# Editing a minibinder against a DUF7793 domain-containing protein

The target was a DUF7793 domain-containing protein from uncultured Aureispira sp.

Target sequence: MEFETKEFMVRFLDERILIMKLKDSFKRVTKEGMIDCLEKMKELTDSNANSKAVIAHIVSLYVKKDVMRVFSDEPPHEAVRCSALVSASFIARNMAGIFLKMRKRFIPNDIPMQIFNTEEAALKWVYSILDSTP

Starting binder sequence: GLEKELEALREKLRRQMDGLFDRVFALFERMKKAGEKPDEIESEENLEEFLRLSRKAYKALDDYKEAVDEAIRRH

Computed backbone of the complex, before any changes:
Amino acid sequence: MEFETKEFMVRFLDERILIMKLKDSFKRVTKEGMIDCLEKMKELTDSNANSKAVIAHIVSLYVKKDVMRVFSDEPPHEAVRCSALVSASFIARNMAGIFLKMRKRFIPNDIPMQIFNTEEAALKWVYSILDSTP
Amino acid sequence: GLEKELEALREKLRRQMDGLFDRVFALFERMKKAGEKPDEIESEENLEEFLRLSRKAYKALDDYKEAVDEAIRRH
Repeated sequence: MEFETKEFMVRFLDERILIMKLKDSFKRVTKEGMIDCLEKMKELTDSNANSKAVIAHIVSLYVKKDVMRVFSDEPPHEAVRCSALVSASFIARNMAGIFLKMRKRFIPNDIPMQIFNTEEAALKWVYSILDSTP
Repeated sequence: GLEKELEALREKLRRQMDGLFDRVFALFERMKKAGEKPDEIESEENLEEFLRLSRKAYKALDDYKEAVDEAIRRH
């Protein structure tokens, strides 16, 4: 199923995987757009009792400092077991690596988070986490 | 005490990371104005600057961890 927010499209796959991506018409993420997207994702996460995973397609070259703070300071929803960050861009993945290391310093005992260059690889990893629980 | 020291270290790291992100985004904006695509940094000079800033960011994160570990050991 696919849902539109102010700046993002959100796919809800298999009632447990949230896939977010900036709309093609937008060049960068705003704080308001990110909060709006997170509110939709919370609604979908709360819609059932399944453990969840997040796959975020990143375009970090256009992400402002205040948006980065929203990501780095917000603990994950308790139903979310893991998060994957996806980009085909080496530069974007390098920026994401810095972000994840910073987050690990500020949020102890955080969920597993990994960076992938394709959604396909991210999905394989996400399923391995979600399917590991009886 | 320890909690005040840890908060000071967190604030120092936050200031360092804010400054480094500002410089990275300024680099990207400069490249965009020059008609370059930041996702495809083709200039060797610009790539070296991005990697230099990236290394500084990773170092600041490592230094923070070391300082926190040391503060905890003292207490």

All structures and effects on binding here are a prediction model's estimates, and none was measured.

## The binder's helical faces

The first edit was Lys65Gln, in the binder's second helix. When introduced into the starting design, it impaired predicted binding. Binder Lys65 had rested against target Arg105, whereas the glutamine only grazed it. Binder Leu61 also lost its backbone hydrogen bond to that arginine, and binder Phe25 came away from target Met95. The lysine's long carbon chain may have helped position the arginine despite their like charges. The starting design remained the parent sequence.

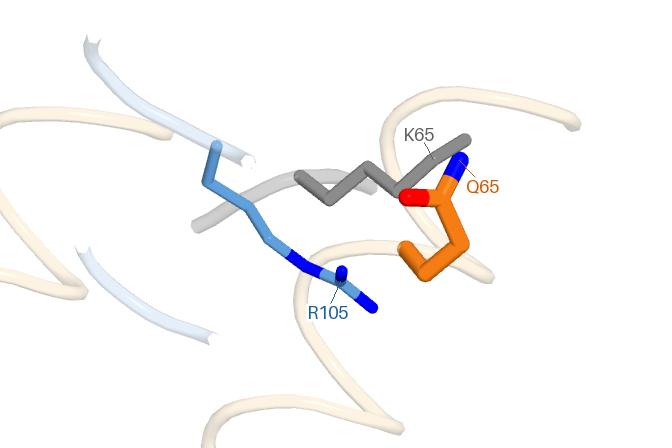
Binder edit Lys65Gln beside target Arg105, with the old side chain in gray, the new one in orange and the target in blue. Here and below, any dashes link polar atoms that lie close in one sampled model; only those that persist from model to model count as bonds in the text.

The next variant combined Phe21Leu in the first helix with Ser54Ala in the second. Its predicted binding trailed that of the parent sequence. Binder Phe21 had lain among target Met68, Met95, Ile98 and Met102, but the leucine leaned on target Lys65 instead. The alanine could not make the serine's hydrogen bond to target Asn94. Either the uncovered hydrophobic patch or the missing bond could explain the decline, and neither edit was kept.

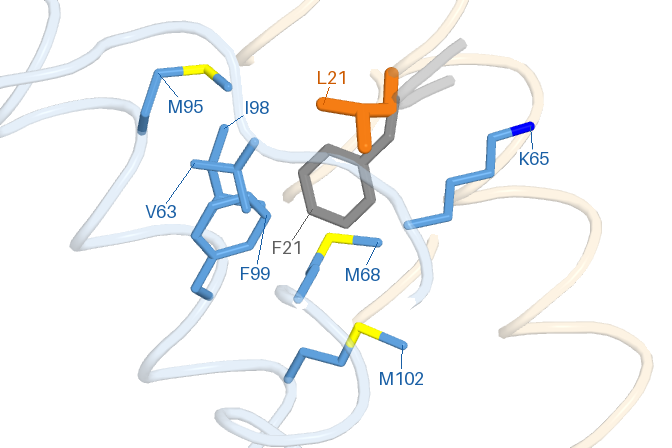
Binder edit Phe21Leu among target Lys65, Met68, Met95, Ile98 and Met102.

Phe21Tyr, tried alone, looked like a wash in the prediction. The tyrosine formed a hydrogen bond to the backbone of target Val63 and still touched target Met68 and Met95, but it traded target Ile98 and Met102 for the stretch from Val63 to Lys65. The polar gain may have roughly offset the hydrophobic loss. The binder kept Phe21.

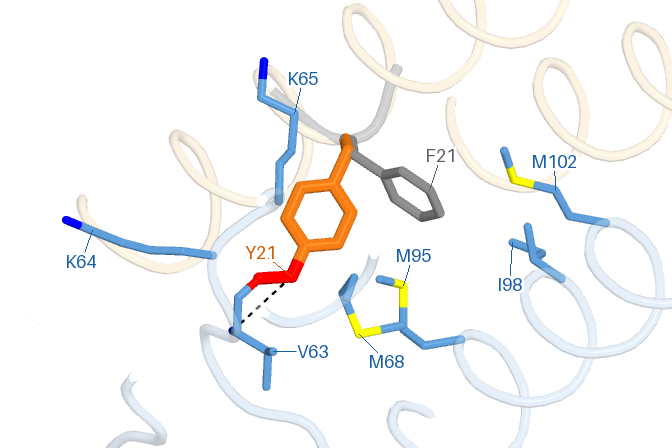
Binder edit Phe21Tyr with target Val63, Lys64, Lys65, Met68, Met95, Ile98 and Met102.

In the Glu29Pro variant, the binder's modelled hold on the target was essentially unchanged. This first-helix glutamate had only brushed target Arg28, and the proline found no lasting partner. The binder did shift, perhaps because proline distorts helices. Binder Met31 met target Leu61 and Ile91, and binder Tyr64 reached target Phe106. In exchange, binder Phe28 and Asp39 left target Leu61, and binder Asp18 lost its salt bridge to target Arg69. The edit was not carried forward.

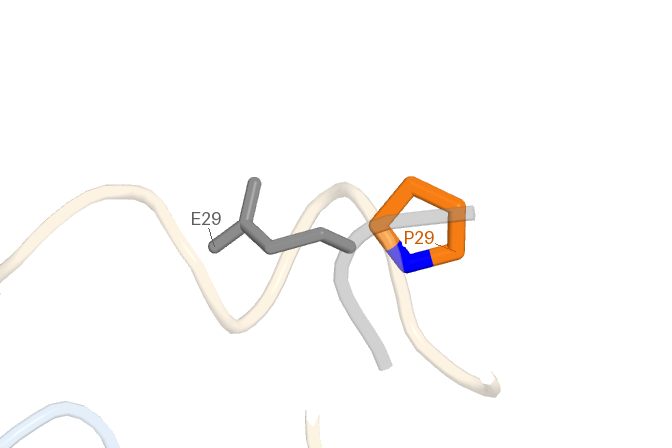
Binder edit Glu29Pro, with the old binder laid onto the new pose and no target residue near enough to draw.

Arg10Thr and Phe25Leu came together, both in the first helix. Versus the parent sequence, this variant was predicted to be by far the weaker binder. It could not be placed reliably on the target, so its contacts were unknown. Previously, binder Arg10 had lain against target Phe106, and binder Phe25 against target Val63 and Met95. Shortening both side chains may have loosened the helix at widely separated points, though their effects could not be told apart. Both edits were dropped.

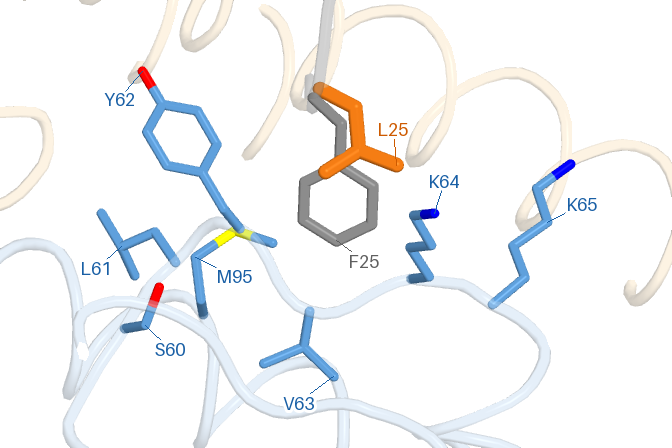
Binder edit Phe25Leu near target Tyr62, Val63 and Met95.

As for Arg10His, the binder ended up with poorer predicted binding, and the arginine stayed. Histidine still touched target Phe106, so the direct contact did not explain the result. Farther away, binder Asp39 gained a hydrogen bond to target Ser60, while binder Phe25 parted from target Met95 and binder Leu61 lost its backbone hydrogen bond to target Arg105. Arginine's reach or positive charge may have suited this position better.

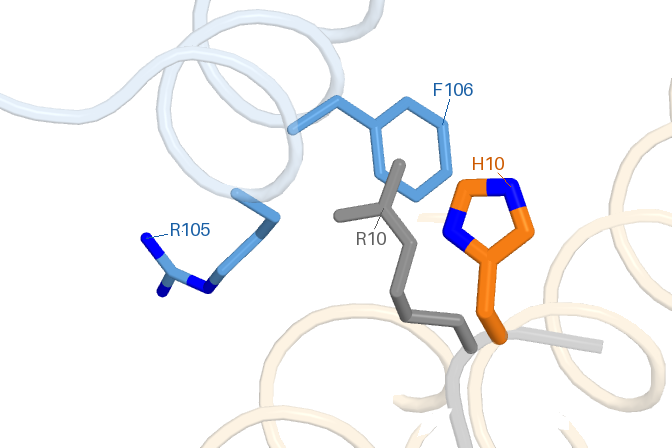
Binder edit Arg10His beside target Arg105 and Phe106.

When introduced together into the second helix, Phe50Met and Asp62Lys severely impaired predicted binding. No dependable arrangement of the complex emerged. Binder Phe50 had fitted against target Ile91, Asn94 and Met95, and binder Asp62 had formed salt bridges with target Lys101 and Arg105. The variant thus replaced a rigid ring with a flexible chain and put a positive charge at a position facing positive partners. Either change could have been costly, and both were discarded.

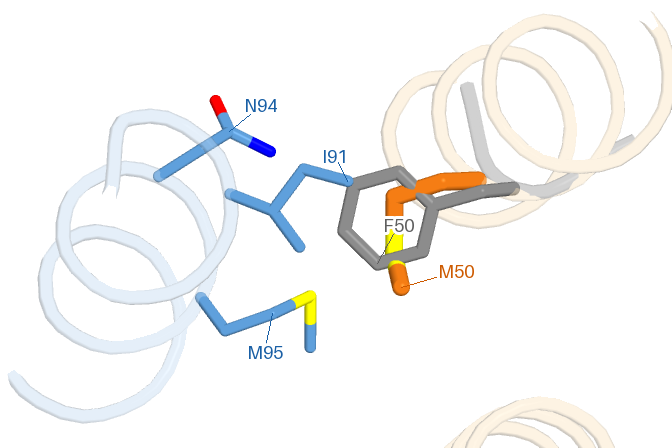
Binder edit Phe50Met with target Ile91, Asn94 and Met95.

Computed binding by the Arg14Gln variant resembled that of the parent sequence. Binder Arg14, in the first helix, had sat near the like charge of target Arg69, and the neutral glutamine settled against that residue. Binder Leu61 meanwhile lost its backbone hydrogen bond to target Arg105. The repulsion was perhaps mild to begin with, or its relief was offset elsewhere. The binder kept Arg14.

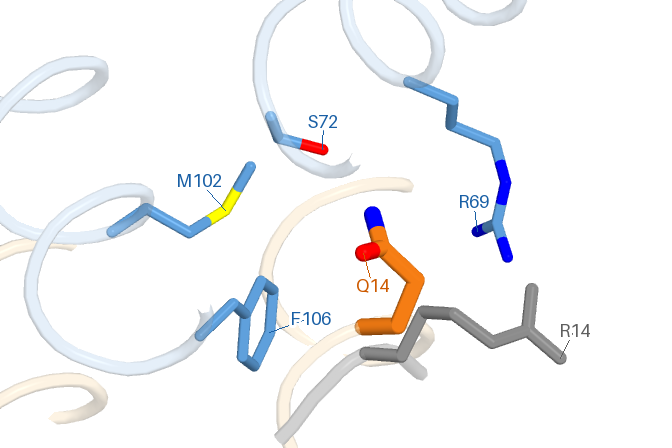
Binder edit Arg14Gln near target Arg69, Ser72, Met102 and Phe106.

## Around the target's Tyr62 and Val63 loop

The Phe25Asn variant, edited in the first helix, looked like an improvement in predicted binding. The phenylalanine had offered target Val63 and Met95 only a nonpolar surface. The asparagine lay against target Tyr62 and Val63 and formed a hydrogen bond to the Val63 backbone. Nearby, binder Phe21 gained contact with target Val63 and Phe99. Loops often leave backbone groups free for hydrogen bonding, and a small amide seemed well matched to this one. The variant became the parent sequence.

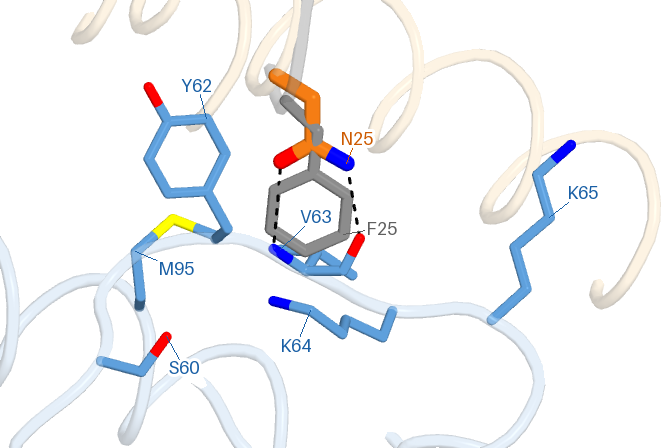
Binder edit Phe25Asn beside target Tyr62, Val63 and Met95.

With Lys32Phe, farther along the same helix, the binder's predicted grip stayed about the same. The lysine had only skimmed target Tyr62, while the phenylalanine pressed against both Tyr62 and target Arg28. Binder Phe21, however, lost touch with target Val63, and binder Asp39 exchanged target Leu61 for Ser89. The added ring apparently brought no net benefit and was not retained.

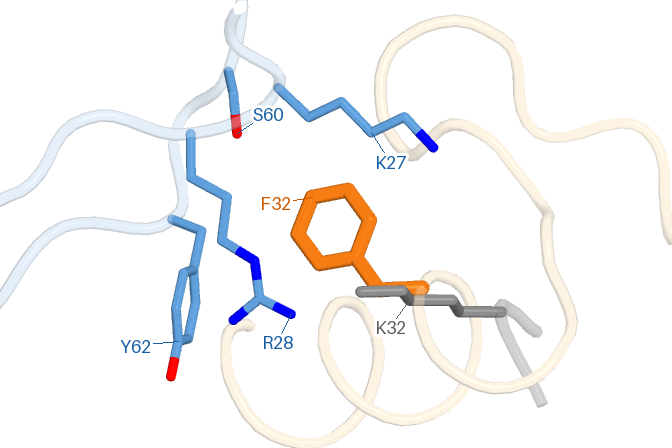
Binder edit Lys32Phe with target Lys27, Arg28, Ser60 and Tyr62.

Phe21Tyr then returned, now alongside binder Asn25. Versus the parent sequence, it was predicted to be the weaker binder. The tyrosine again bonded to the backbone of target Val63, but binder Asn25 lost its own hydrogen bond there, and binder Phe28 came off target Leu61 and Tyr62. The tyrosine and asparagine seemed to compete for the same piece of backbone, which would explain why a previously neutral edit now carried a cost. Binder Phe21 stayed.

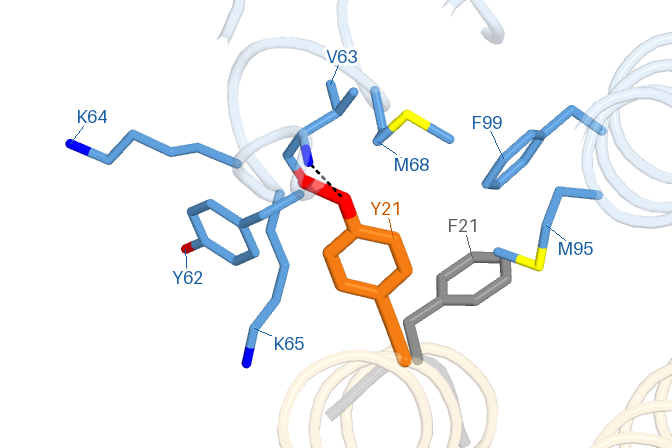
Binder edit Phe21Tyr among target Tyr62, Val63, Met68, Met95 and Phe99.

As for Lys32Glu paired with Tyr58Phe, the binder ended up binding better in the prediction. Binder Glu32 lay against target Tyr62 and formed a hydrogen bond with it, where the lysine had hardly made contact. In the second helix, binder Phe58 kept the tyrosine's place against target Gly97, Ile98 and Lys101 but gave up the hydrogen bond to the Ile98 backbone. A carboxylate is a good acceptor for a tyrosine hydroxyl, which offered a plausible explanation, but neither edit was tested alone. Both entered the parent sequence.

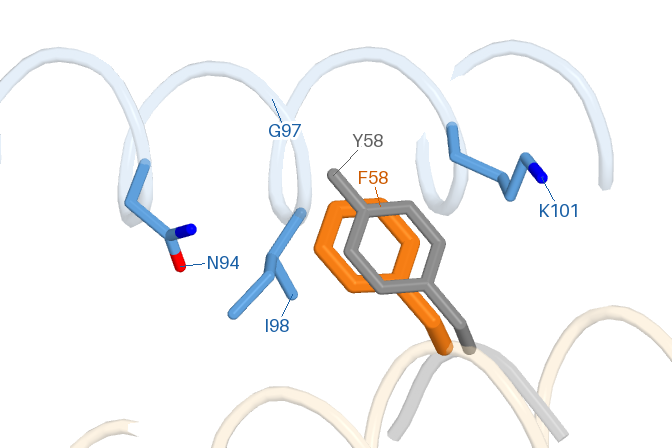
Binder edit Tyr58Phe beside target Asn94, Gly97, Ile98 and Lys101.

When introduced into this new parent sequence, Asn25Val impaired predicted binding. Valine has no polar side-chain group, so the hydrogen bond to the backbone of target Val63 disappeared, leaving only faint contact with target Tyr62 and Val63. Binder Asp39 also lost its backbone hydrogen bond to target Ser89. This suggested that the asparagine's value lay in its amide, beyond simply being smaller than phenylalanine. The binder kept Asn25.

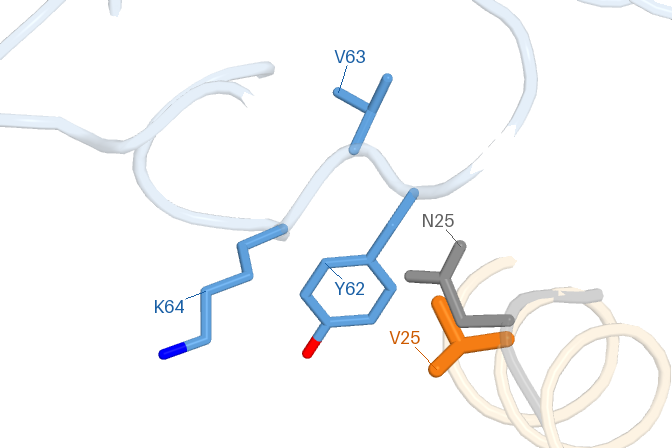
Binder edit Asn25Val with target Tyr62, Val63 and Lys64.

## The binder's connecting loop and flanking helices

Predicted binding by the Phe50Tyr variant was close to that of the parent sequence. The ring still sat against target Ile91, Asn94 and Met95, and the tyrosine added hydrogen bonds to target Asn94 and the Met95 backbone. Binder Phe28 and Asp39, though, both lost contact with target Leu61. Those losses, or the cost of removing water from a hydroxyl, may have cancelled the gain. The edit was not adopted.

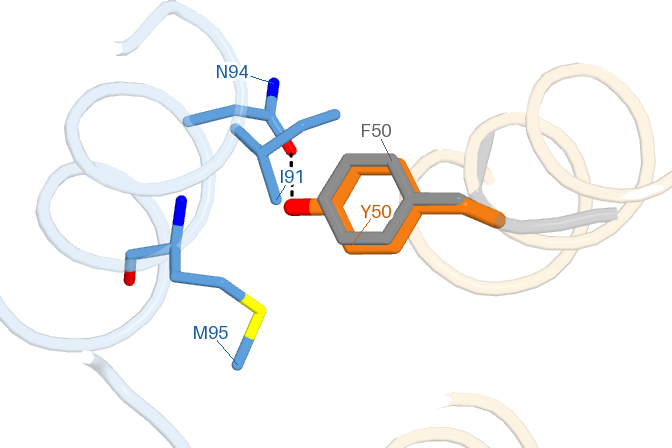
Binder edit Phe50Tyr beside target Ile91, Asn94 and Met95.

Asp39Glu, in the loop between the binder's helices, looked like a step forward for predicted binding. The glutamate kept the backbone hydrogen bond to target Ser89 but no longer rested on target Leu61. Elsewhere, binder Glu29 gained a backbone hydrogen bond to target Tyr62, and binder Phe21 lost contact with target Met68. The edited residue's own contacts did not explain the gain, although the longer side chain may have let the first helix settle differently. The edit was carried into the parent sequence.

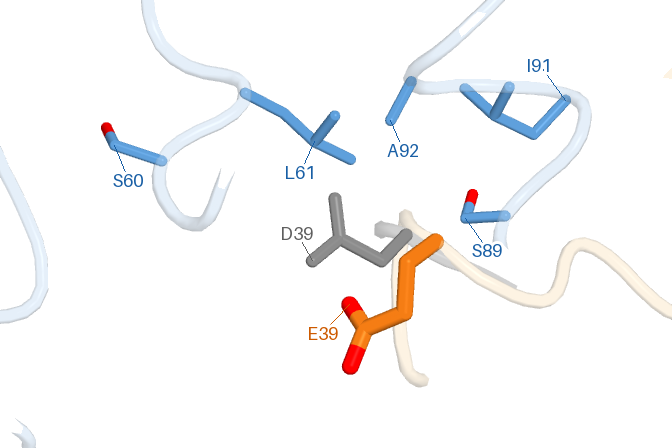
Binder edit Asp39Glu near target Ser60, Leu61, Ser89 and Ile91.

In the Pro38Ala variant, one position earlier in the loop, the binder's predicted hold was much weaker. The proline had only brushed target Leu61 and Ile91, yet without it the binder had no trustworthy placement. Such light contact could hardly account for the size of the loss. Proline restricts the backbone, so it may have held the loop in a shape that presented both helices to the target. It stayed in the parent sequence.

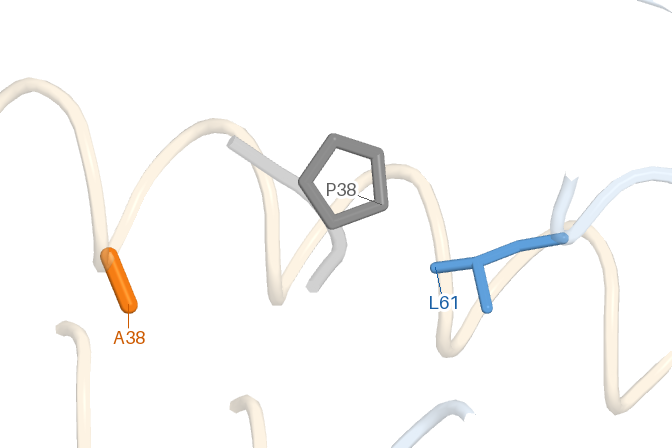
Binder edit Pro38Ala near target Leu61, with the variant laid onto the earlier design's pose.

Asn25Phe and Phe58Tyr together restored the starting residues at those positions. Versus the parent sequence, this variant was expected to bind more weakly. Binder Phe25 returned to target Val63 and Met95, giving up contact with target Tyr62 and the hydrogen bond to the Val63 backbone. Binder Tyr58 recovered its bond to the backbone of target Ile98, and binder Phe21 exchanged target Val63 for Met68. The result agreed with the earlier benefit of Phe25Asn alone, while the role of position 58 remained unresolved. Neither reversion was kept.

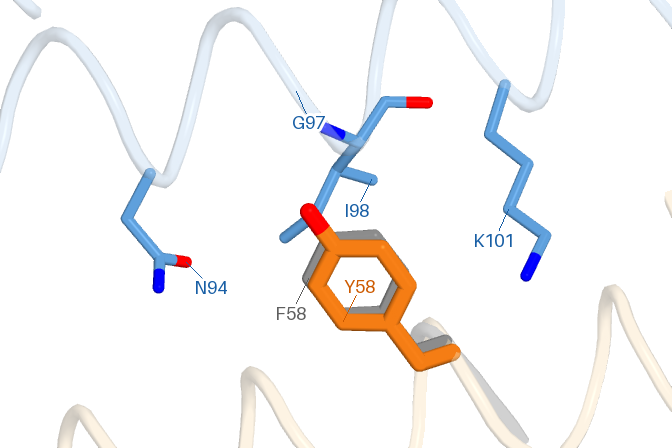
Binder edit Phe58Tyr with target Asn94, Gly97, Ile98 and Lys101.

As for Phe50Leu, the binder ended up with far worse predicted binding, and the edit was dropped. The phenylalanine had covered target Ile91, Asn94 and Met95, but with leucine the binder's position on the target became uncertain. Hydrophobicity alone was apparently insufficient. A need for a broad aromatic ring would fit this result, the tolerance of tyrosine, and the poor showing of the paired variant containing methionine.

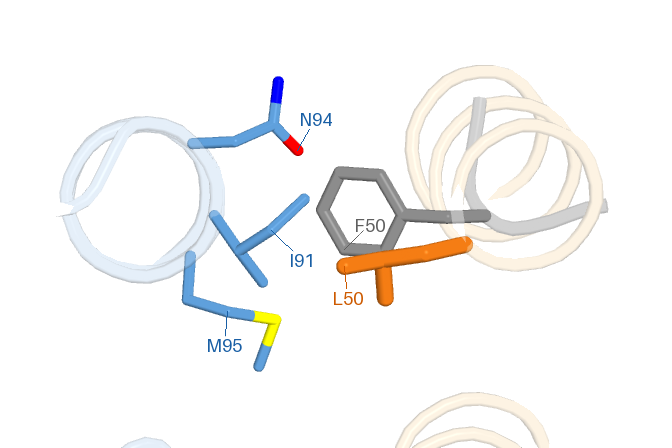
Binder edit Phe50Leu beside target Ile91, Asn94 and Met95.

When introduced together, Glu32Arg in the first helix and Pro38Leu in the loop greatly impaired predicted binding. The modelled complex was too uncertain for new contacts to be read. The variant removed both the carboxylate that had partnered target Tyr62 and the loop's proline. Given the Pro38Ala result, losing the proline may have been enough, so the arginine's effect could not be judged. Neither edit was retained.

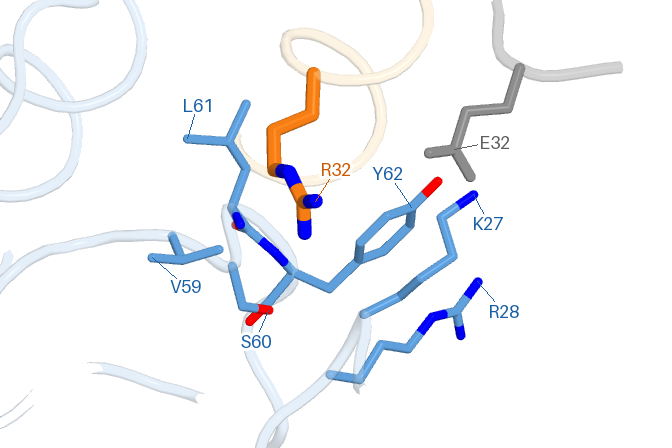
Binder edit Glu32Arg near target Lys27, Arg28 and Tyr62, with the variant laid onto the earlier design's pose.

## The whole interface

The best design overall carried Phe25Asn, Lys32Glu, Asp39Glu and Tyr58Phe. It was predicted to bind far better than the starting design, and its interface was modelled with confidence.

Final binder sequence: GLEKELEALREKLRRQMDGLFDRVNALFERMEKAGEKPEEIESEENLEEFLRLSRKAFKALDDYKEAVDEAIRRH

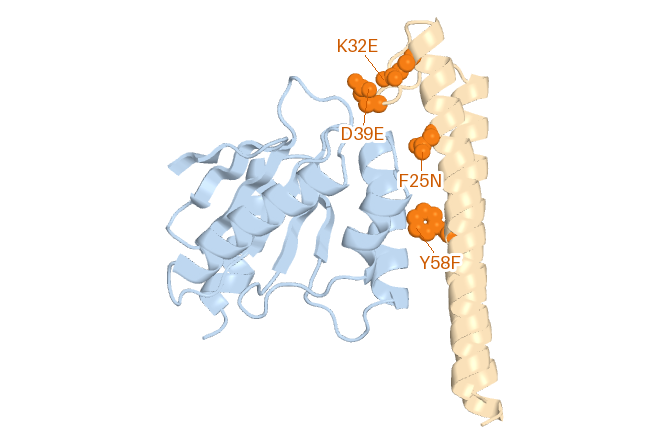
The whole final complex, with the target in pale blue, the binder in pale orange and the side chains that differ from the start as orange spheres.

The predictions favored aromatic side chains over the target's hydrophobic helical surface. Binder Phe21 covered target Met95, Ile98, Phe99 and Met102, and binder Phe50 covered target Ile91, Asn94 and Met95, where tyrosine also served. At binder position 58, either ring lay against target Gly97, Ile98 and Lys101. Binder Leu13, Met17, Val24, Phe28, Ile41 and Leu61 added further nonpolar contact, though they were never varied.

Along the target's loops, the predictions favored polar partners. Asparagine at binder position 25, bonded to the backbone of target Val63, had the clearest support. Glutamate was preferred to aspartate at binder position 39, near target Ser89. Glutamate at binder position 32 engaged target Tyr62, although its benefit was seen only together with Tyr58Phe.

Around this core, the favored design met the target's charges with opposite ones. Binder Asp18 paired with target Arg69, binder Asp22 with target Lys65, binder Glu29 with target Arg28, and binder Asp62 with target Lys101 and Arg105. Binder Arg10 and Arg14 reached target Asp73 and Phe106. Not every charge was shown to matter, but long basic side chains fared better than the replacements tried at binder positions 10 and 65.

The predictions argued against replacing binder Pro38, removing the ring at binder position 50, putting a hydrophobic side chain at binder position 25, or combining binder Tyr21 with Asn25. Leucine at binder position 21 and lysine at binder position 62 also looked unfavorable, though each was tried only in a pair. An added hydrogen bond or ring contact did not by itself improve predicted binding, and was best judged alongside whatever it displaced.